An exposed leucine, set on a short helix beside a glutamate and an alanine, is the landmark of this site on peroxiredoxin-5 from Bruchini. The starting binder, a 63-residue miniprotein, meets it with its second and third helices. Every structure and binding effect described here comes from calculation, and none from measurement.

Target sequence: MIDPLELLETMDDIIATGSTLPSIALYEDTPEQKVFLSKTVVGKRVVIVGVPGAFTPDCTTIHLPGYVDHADILKEQGIDEIICISVNDPFVMKAWSTKLKASGKVRMLADTNAEFTLALGLACHLPVLGGVRSRRYSMVVYNEKVVHLKVEVDTSSLKCSLVEALEFPNLNII

Starting binder: DSWLARLSEEERQRLLQEMVRFILYMRIYFVDALEDGGDPDNEEFIEEFRRFKRLYRKLARAA

The predicted pose of the binder on its target:
Amino acid sequence: MIDPLELLETMDDIIATGSTLPSIALYEDTPEQKVFLSKTVVGKRVVIVGVPGAFTPDCTTIHLPGYVDHADILKEQGIDEIICISVNDPFVMKAWSTKLKASGKVRMLADTNAEFTLALGLACHLPVLGGVRSRRYSMVVYNEKVVHLKVEVDTSSLKCSLVEALEFPNLNII
Amino acid sequence: DSWLARLSEEERQRLLQEMVRFILYMRIYFVDALEDGGDPDNEEFIEEFRRFKRLYRKLARAA
Repeated sequence: MIDPLELLETMDDIIATGSTLPSIALYEDTPEQKVFLSKTVVGKRVVIVGVPGAFTPDCTTIHLPGYVDHADILKEQGIDEIICISVNDPFVMKAWSTKLKASGKVRMLADTNAEFTLALGLACHLPVLGGVRSRRYSMVVYNEKVVHLKVEVDTSSLKCSLVEALEFPNLNII
Repeated sequence: DSWLARLSEEERQRLLQEMVRFILYMRIYFVDALEDGGDPDNEEFIEEFRRFKRLYRKLARAA
């Protein structure tokens, strides 16, 4: 039998290209430091990476290290910010940033109650990780609009959302 | 609908947070119903849940 909660989530409307980001608070470093990505992206080209959870094996060993290692190259090619979002608290995200040495490379933002992820239509059910989590994805925002979104088919897939698979005009990846 | 446009940003954020609480509650209710022998293919519940999530996304994206 298919997991009933997975069935409930499989037909969510995913945010479309051409859309602006939701105006929903995310948290950086502490619960008191609110960040609204809808404002952060004004006048910028931004890469956003969504992950199922901080400290999980694939996110920690492959997905995020790829973005951290290529951050300087991406910024030389016109990316203003690289941002990771996960359904975690901001203390966990800060600790994870330290482990990955992401400071100055990838900003780690907490979607503490899945509010932003639900607004994107990219929530998934992972009960062993505490319930509602994010699907794995990469997104490019340019001129305040979503211009690319690539979502992995399941949590074990690491293909289209990797840094090597990023696409946008004038990008020369590796 | 016009009253939604008149909400302050604080009021809007509070409304969206309450909608998320309800979304999370509906998921717990569905799991509990299944554990009590309920119908996992309850189409009315599934459709109402999807409608409510669509409303939330529409309001969250309209800013």

The landmark is the target's L118, touched by binder V20 and Y56. The site also includes a helix bearing P4, L5 and L8, the acidic pair D12 and D13, and a loop running to S23 and I24. Each step changes the binder and is compared with the parent sequence, the best design up to that point.

## Step 1: positions 46, 61 and 63

What happens with I to R at position 46, R to M at position 61 and A to G at position 63?

Result: The predicted effect is positive, and all three changes are carried forward. Binder R61 hydrogen-bonds to the target backbone at D13, A119 and L120. Methionine gives that up, keeps contact with I15 and spreads over T20, L21 and P22, a surface that plausibly suits a flexible nonpolar chain. Position 46 shifts from target L8 to M11, and G63 grazes S23. No single change can be given the credit.

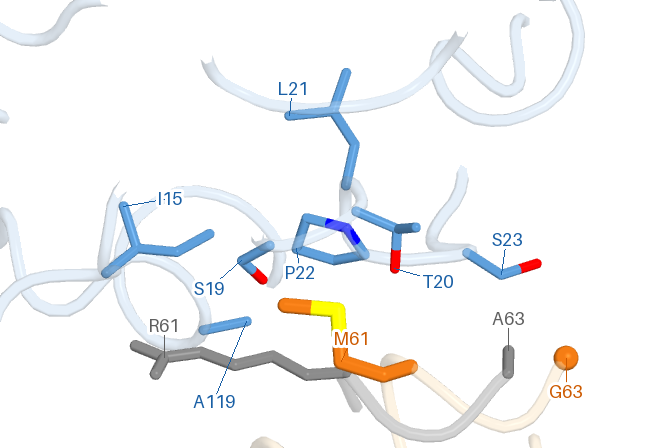
R to M at position 61 and A to G at position 63 near target I15 and T20 to S23, with old side chains gray, new ones orange and target residues blue. Each close-up shows one of several predicted models, with close polar atoms joined by dashes; the description keeps to bonds found in a majority of the models.

## Step 2: position 24

How does L to R at position 24 fare?

Result: Here the predicted effect is negative. The leucine, on helix 2, rests against target L118 and V132, whereas arginine only brushes N113 and V132. Binder R27 and R54 also lose their salt bridges to D12 and D13. A charged group seems a poor replacement on this hydrophobic patch.

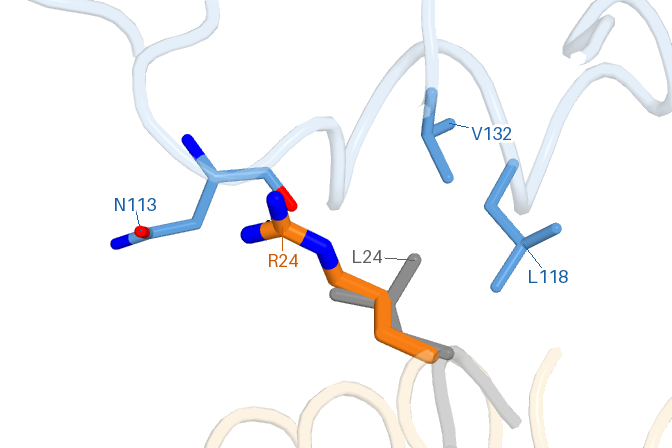
L to R at position 24, with target N113, L118 and V132.

## Step 3: position 61

What does M to F at position 61 do?

Result: It has a negative predicted effect. Phenylalanine reaches the same target residues as methionine, I15 and T20 to P22, so the local contacts do not explain the outcome. Elsewhere, binder F30 leaves M11 and R54 loses its salt bridge to D13, perhaps because the rigid ring shifts the fit.

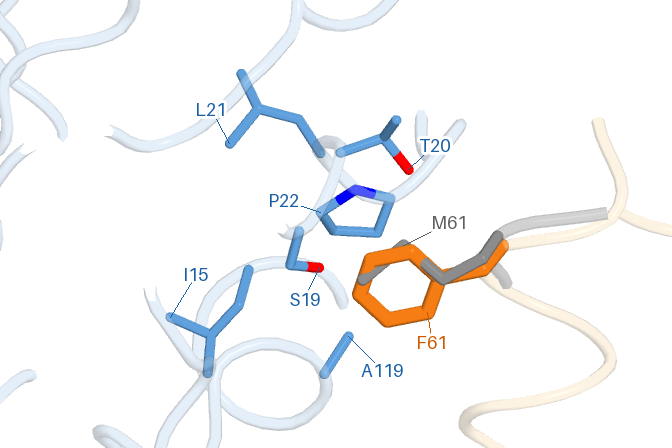
M to F at position 61, beside target I15, T20, L21 and P22.

## Step 4: positions 27, 50 and 56

What follows from R to L at position 27, R to K at position 50 and Y to F at position 56?

Result: The predicted effect is strongly negative, and the binder cannot be placed reliably. In the parent sequence, R27 lies against target L8 and forms a salt bridge with D12, while Y56 covers L118 and A119 and hydrogen-bonds to the E115 backbone. Neither replacement side chain can make those polar interactions. R50 has only a faint contact with M11 to lose, but the causes cannot be separated.

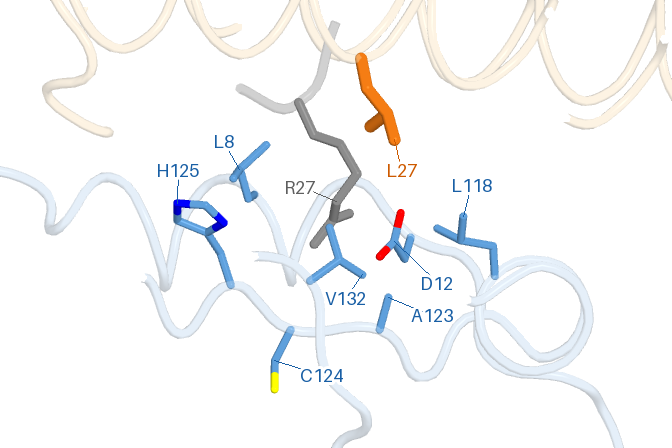
R to L at position 27, overlaid on the earlier pose near target L8, D12 and L118.

## Step 5: positions 17, 34 and 56

How about Q to A at position 17, L to R at position 34 and Y to F at position 56?

Result: No dependable pose emerges, and the predicted effect is strongly negative. In the parent sequence, Q17 just reaches target E115, and L34 sits against the nonpolar P4 and L7, where a charge may be unwelcome. The loss of the Y56 hydroxyl is shared with step 4, making it a suspect, though not a proven cause.

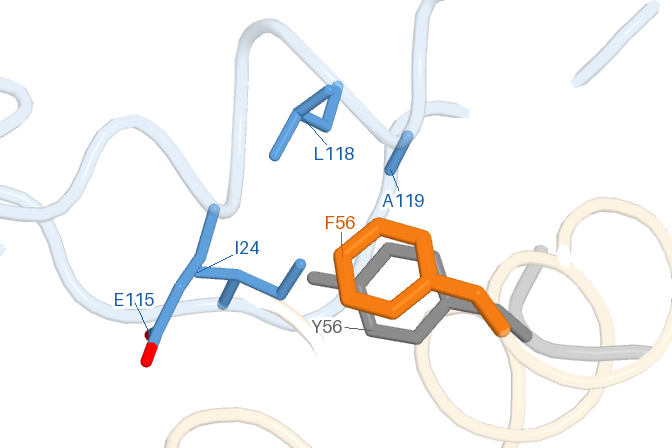
Y to F at position 56, with target I24, E115, L118 and A119.

## Step 6: positions 30, 46 and 61

What comes of F to V at position 30, R to I at position 46 and M to L at position 61?

Result: The predicted effect is roughly neutral, and the parent sequence stays. Valine keeps target L8 but loses M11, isoleucine makes only light contact with M11, and leucine retains just L21 and P22. Meanwhile binder L34 picks up L8 and M11, which may compensate. In this combination, smaller nonpolar side chains appear to be tolerated.

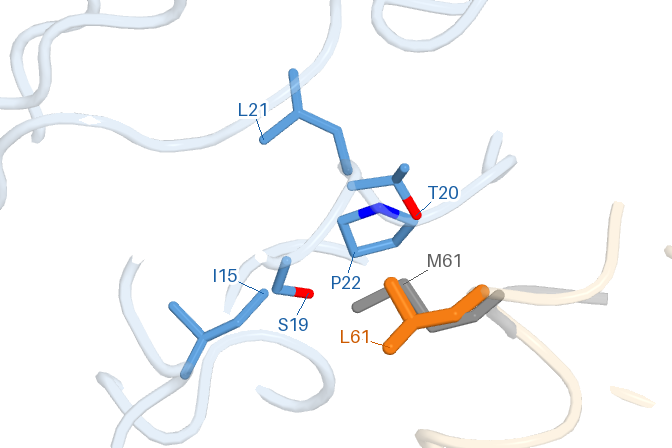
M to L at position 61, near target I15 and S19 to P22.

## Step 7: positions 52 and 53

What is the effect of F to I at position 52 and K to H at position 53?

Result: The predicted effect is positive, so both changes join the parent sequence. Lysine forms a salt bridge with target D12 and a hydrogen bond to the M11 backbone. Histidine instead lies against D12 and L118 and hydrogen-bonds to the L118 backbone, suiting a spot that is partly polar and partly greasy. Position 52 has no lasting target contact in either form, but it could act through the binder's fold, so the credit stays with the pair.

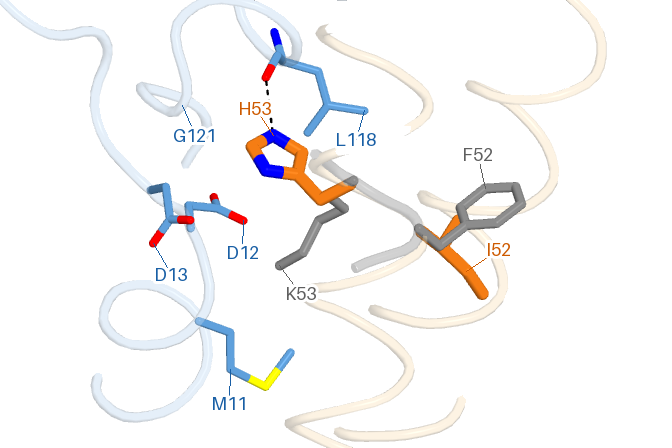
K to H at position 53 and F to I at position 52, with target M11, D12, D13 and L118.

## Step 8: position 31

What happens with V to D at position 31?

Result: This change has a negative predicted effect. Valine, on helix 2, touches target P4 and L8. Aspartate keeps L8, leaves P4 and gains a hydrogen bond to H125. That bond probably does not repay the cost of drawing a charge out of water and setting it beside a leucine.

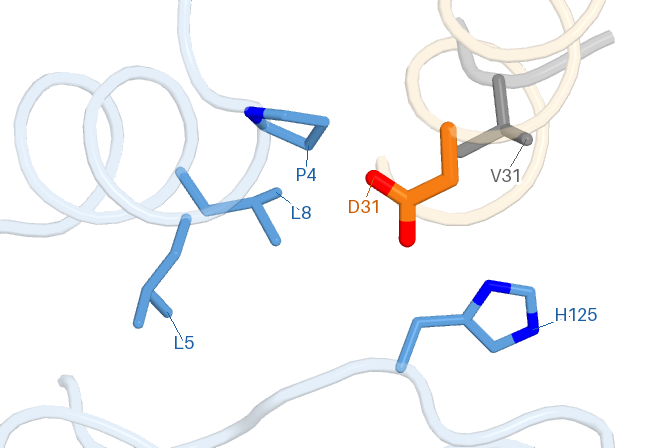
V to D at position 31, among target P4, L5, L8 and H125.

## Step 9: positions 12, 23 and 60

How does the binder take R to D at position 12, I to K at position 23 and A to F at position 60?

Result: The predicted effect is sharply negative, with no trustworthy placement on the target. In the parent sequence, R12 hydrogen-bonds to the side chain and backbone of target S23, and I23 touches L118. Binder A60 sits against I24, close enough for a backbone-to-backbone hydrogen bond with S23. A shorter reach, a charge on a hydrophobic surface or a bulky ring in a tight spot could each be responsible.

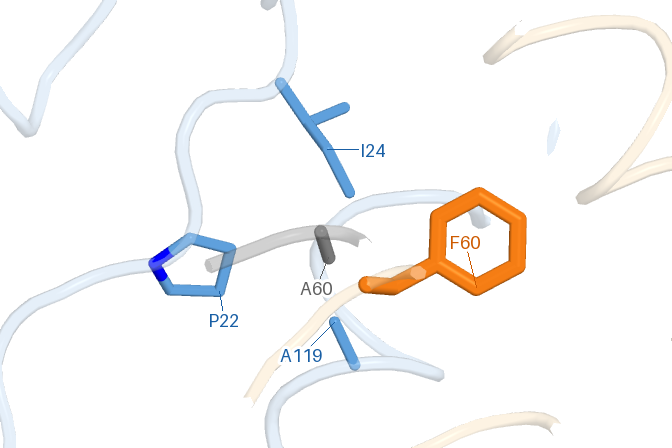
A to F at position 60, overlaid on the earlier pose beside target P22, I24 and A119.

## Step 10: positions 14, 42 and 50

What about R to M at position 14, N to Y at position 42 and R to K at position 50?

Result: Together they have a negative predicted effect. Position 14 stays off the interface, and the tyrosine, in a binder loop, gains contact with target L7 and M11. However, lysine only skims T10, M11 and D13 where arginine leans on M11, and binder F30 loses L8. The added contacts may simply come at the expense of existing ones.

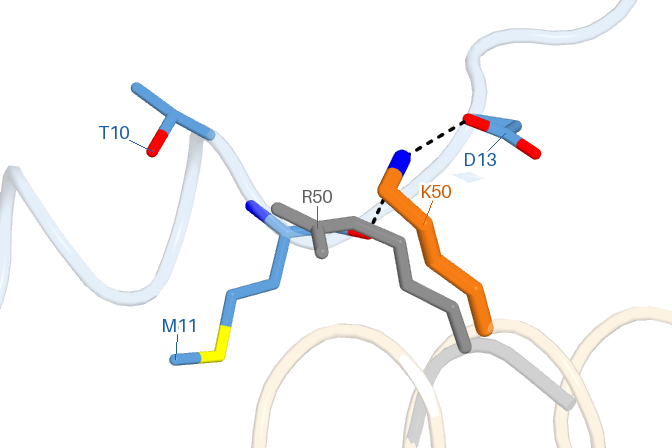
R to K at position 50, with target T10, M11 and D13.

## Step 11: position 49

What does F to Y at position 49 bring?

Result: The predicted effect is strongly positive, and the tyrosine is carried forward. Phenylalanine, on helix 3, rests on target M11. Tyrosine keeps that contact and adds a hydrogen bond to neighbouring D12. Binder R27 also reaches L118, and F45 reaches M11. Since only a hydroxyl is added, the likely lesson is that a polar tip helps when a partner lies within reach and the ring keeps its packing.

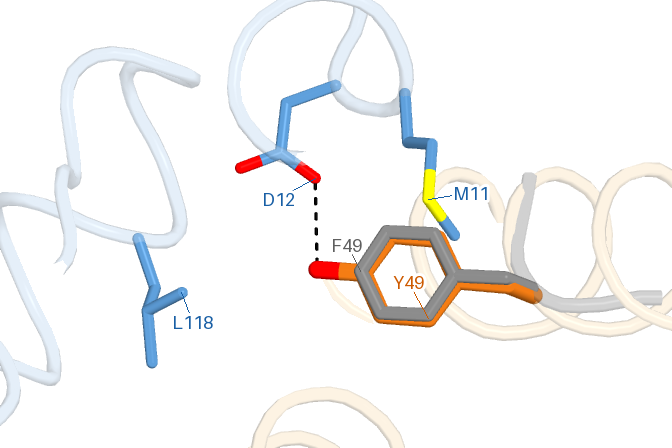
F to Y at position 49, with target M11, D12 and L118.

## Step 12: position 30

How does F to D at position 30 turn out?

Result: Its predicted effect is large and negative. The ring spans target L7, L8 and M11, while aspartate hardly reaches L8 and M11. Binder F45 loses M11 as well. Valine was tolerated here among the changes of step 6, so the trouble probably lies more in charge than in size.

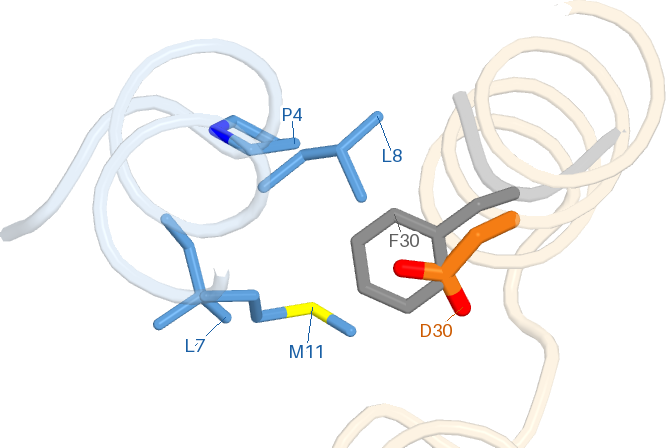
F to D at position 30, facing target P4, L7, L8 and M11.

## Step 13: positions 24, 31 and 34

What follows from L to R at position 24, V to D at position 31 and L to R at position 34?

Result: The combined predicted effect is strongly negative. Each new side chain finds a polar partner on the target: R24 the N113 backbone, D31 H125, and R34 D3. Yet position 24 leaves L118 and V132, position 31 leaves L5, and binder F30 loses L7 and M11. As in steps 2 and 8, polar side chains seem unable to stand in for this hydrophobic packing.

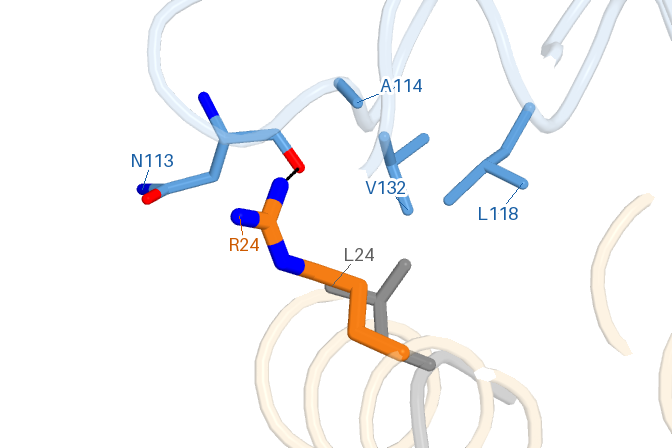
L to R at position 24, near target N113, A114, L118 and V132.

## Step 14: positions 27, 30 and 49

What happens with R to D at position 27, F to R at position 30 and Y to F at position 49?

Result: The predicted effect is negative by a wide margin. Position 27 trades target L8, L118 and the D12 salt bridge for a hydrogen bond to H125. Arginine at position 30 abandons L7, L8 and M11 and merely grazes T10. Phenylalanine keeps M11 but drops the hydrogen bond to D12, reversing step 11. All three losses may contribute.

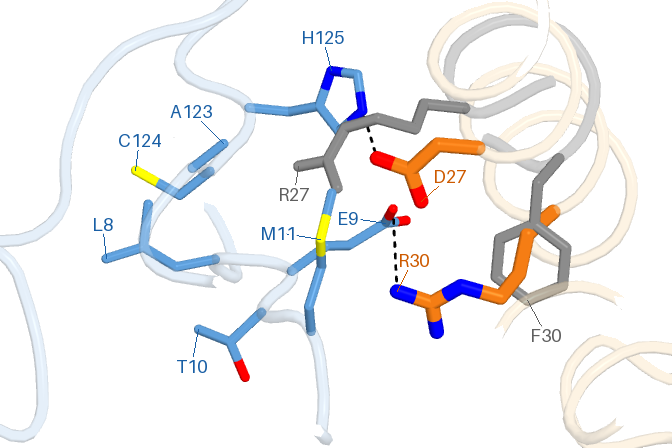
R to D at position 27 and F to R at position 30, with target L8 to M11 and A123 to H125.

## Step 15: positions 24 and 27

How does the pair L to R at position 24 and R to L at position 27 fare?

Result: The swap has a strongly negative predicted effect. R24 keeps target L118 and V132 this time and hydrogen-bonds to the N113 backbone. L27 retains L8 but loses L118 and the D12 salt bridge. An arginine one helical turn away evidently does not take over that pairing.

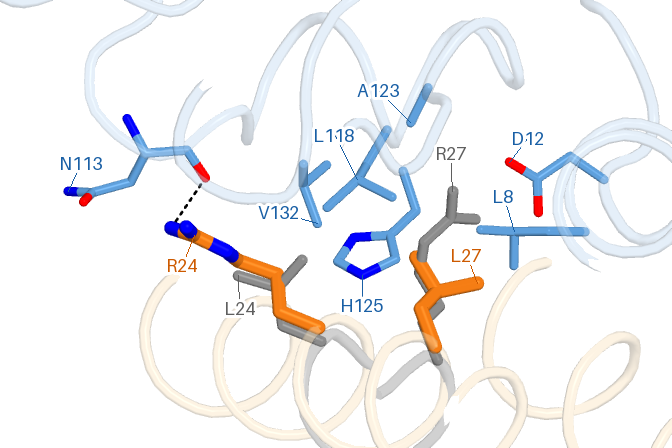
R to L at position 27 and L to R at position 24, among target L8, D12, N113, L118 and V132.

## Step 16: positions 19, 27 and 56

What comes of M to L at position 19, R to L at position 27 and Y to F at position 56?

Result: The predicted effect is strongly negative, and the binder's position is uncertain. M19 has no persistent target contact in the parent sequence. The other changes remove the groups that bond to D12 and the E115 backbone, as in step 4. Their joint loss is the likeliest explanation, although neither is tested alone.

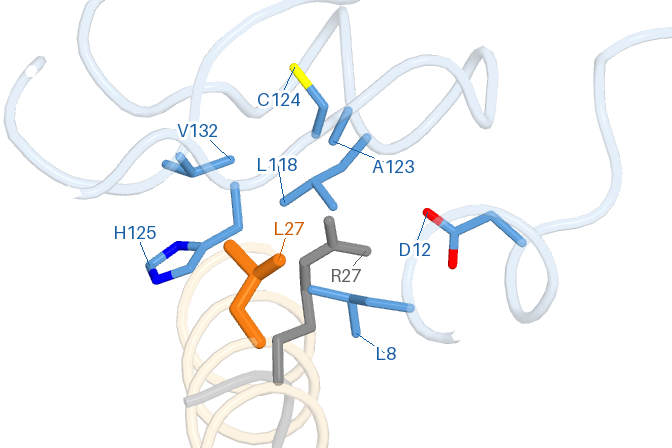
R to L at position 27, overlaid on the earlier pose near target L8, D12, L118 and H125.

## Step 17: positions 17, 27 and 46

What is the effect of Q to L at position 17, R to W at position 27 and R to E at position 46?

Result: A strongly negative effect is predicted, without a reliable model of the complex. In the parent sequence, Q17 only brushes target E115, and R46 only brushes L7 and M11. R27 has more to lose, since tryptophan cannot form its salt bridge with D12. Replacing two arginines, one with glutamate, may also be unfavorable near an acidic surface.

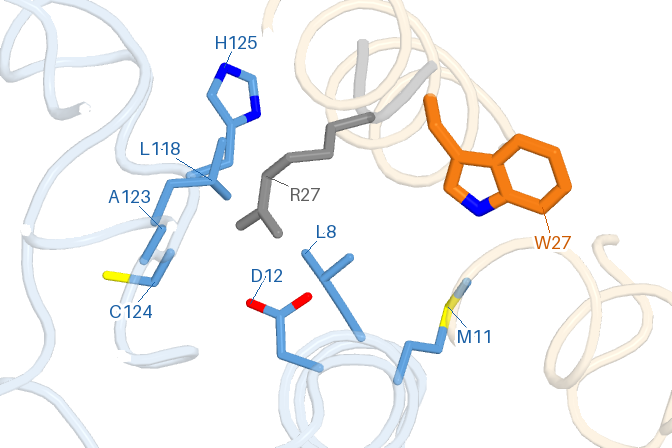
R to W at position 27, with target L8, M11, D12, L118 and H125.

## The best design

The design from step 11 is the best overall, with a confidently modelled interface and a strongly positive predicted effect relative to the start. It carries R46, Y49, I52, H53, M61 and G63.

Final binder: DSWLARLSEEERQRLLQEMVRFILYMRIYFVDALEDGGDPDNEEFREEYRRIHRLYRKLAMAG

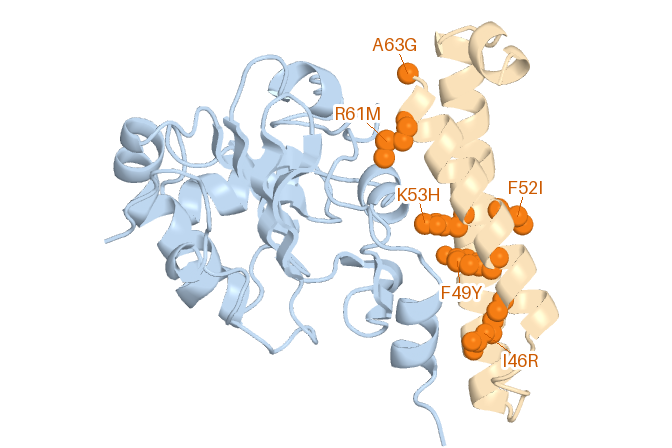
The whole final complex, with the target pale blue, the binder pale orange and the side chains that differ from the start as orange spheres.

## What does this target want from a binder?

The predictions favor a nonpolar face on helix 2. Binder V20, I23 and L24 gather around target L118, while F30, V31 and L34 cover the helix running from P4 to M11. A charge introduced alone at position 24, 30 or 31 has a negative predicted effect, even when it gains a hydrogen bond.

They also favor side chains that both pack and make a polar bond. The clearest case is tyrosine at position 49, linking target M11 and D12. Arginine at 27 pairs with D12, histidine at 53 bonds to the L118 backbone, and tyrosine at 56 bonds to the E115 backbone, though the evidence for these comes from combined changes. Binder R54 and R57 attend to D13, R12 and the small A60 hold S23, and at position 61 methionine is preferred to phenylalanine.

On these predictions, the things to avoid are charges on the hydrophobic patches and the removal of the polar groups at positions 27, 49 and 56.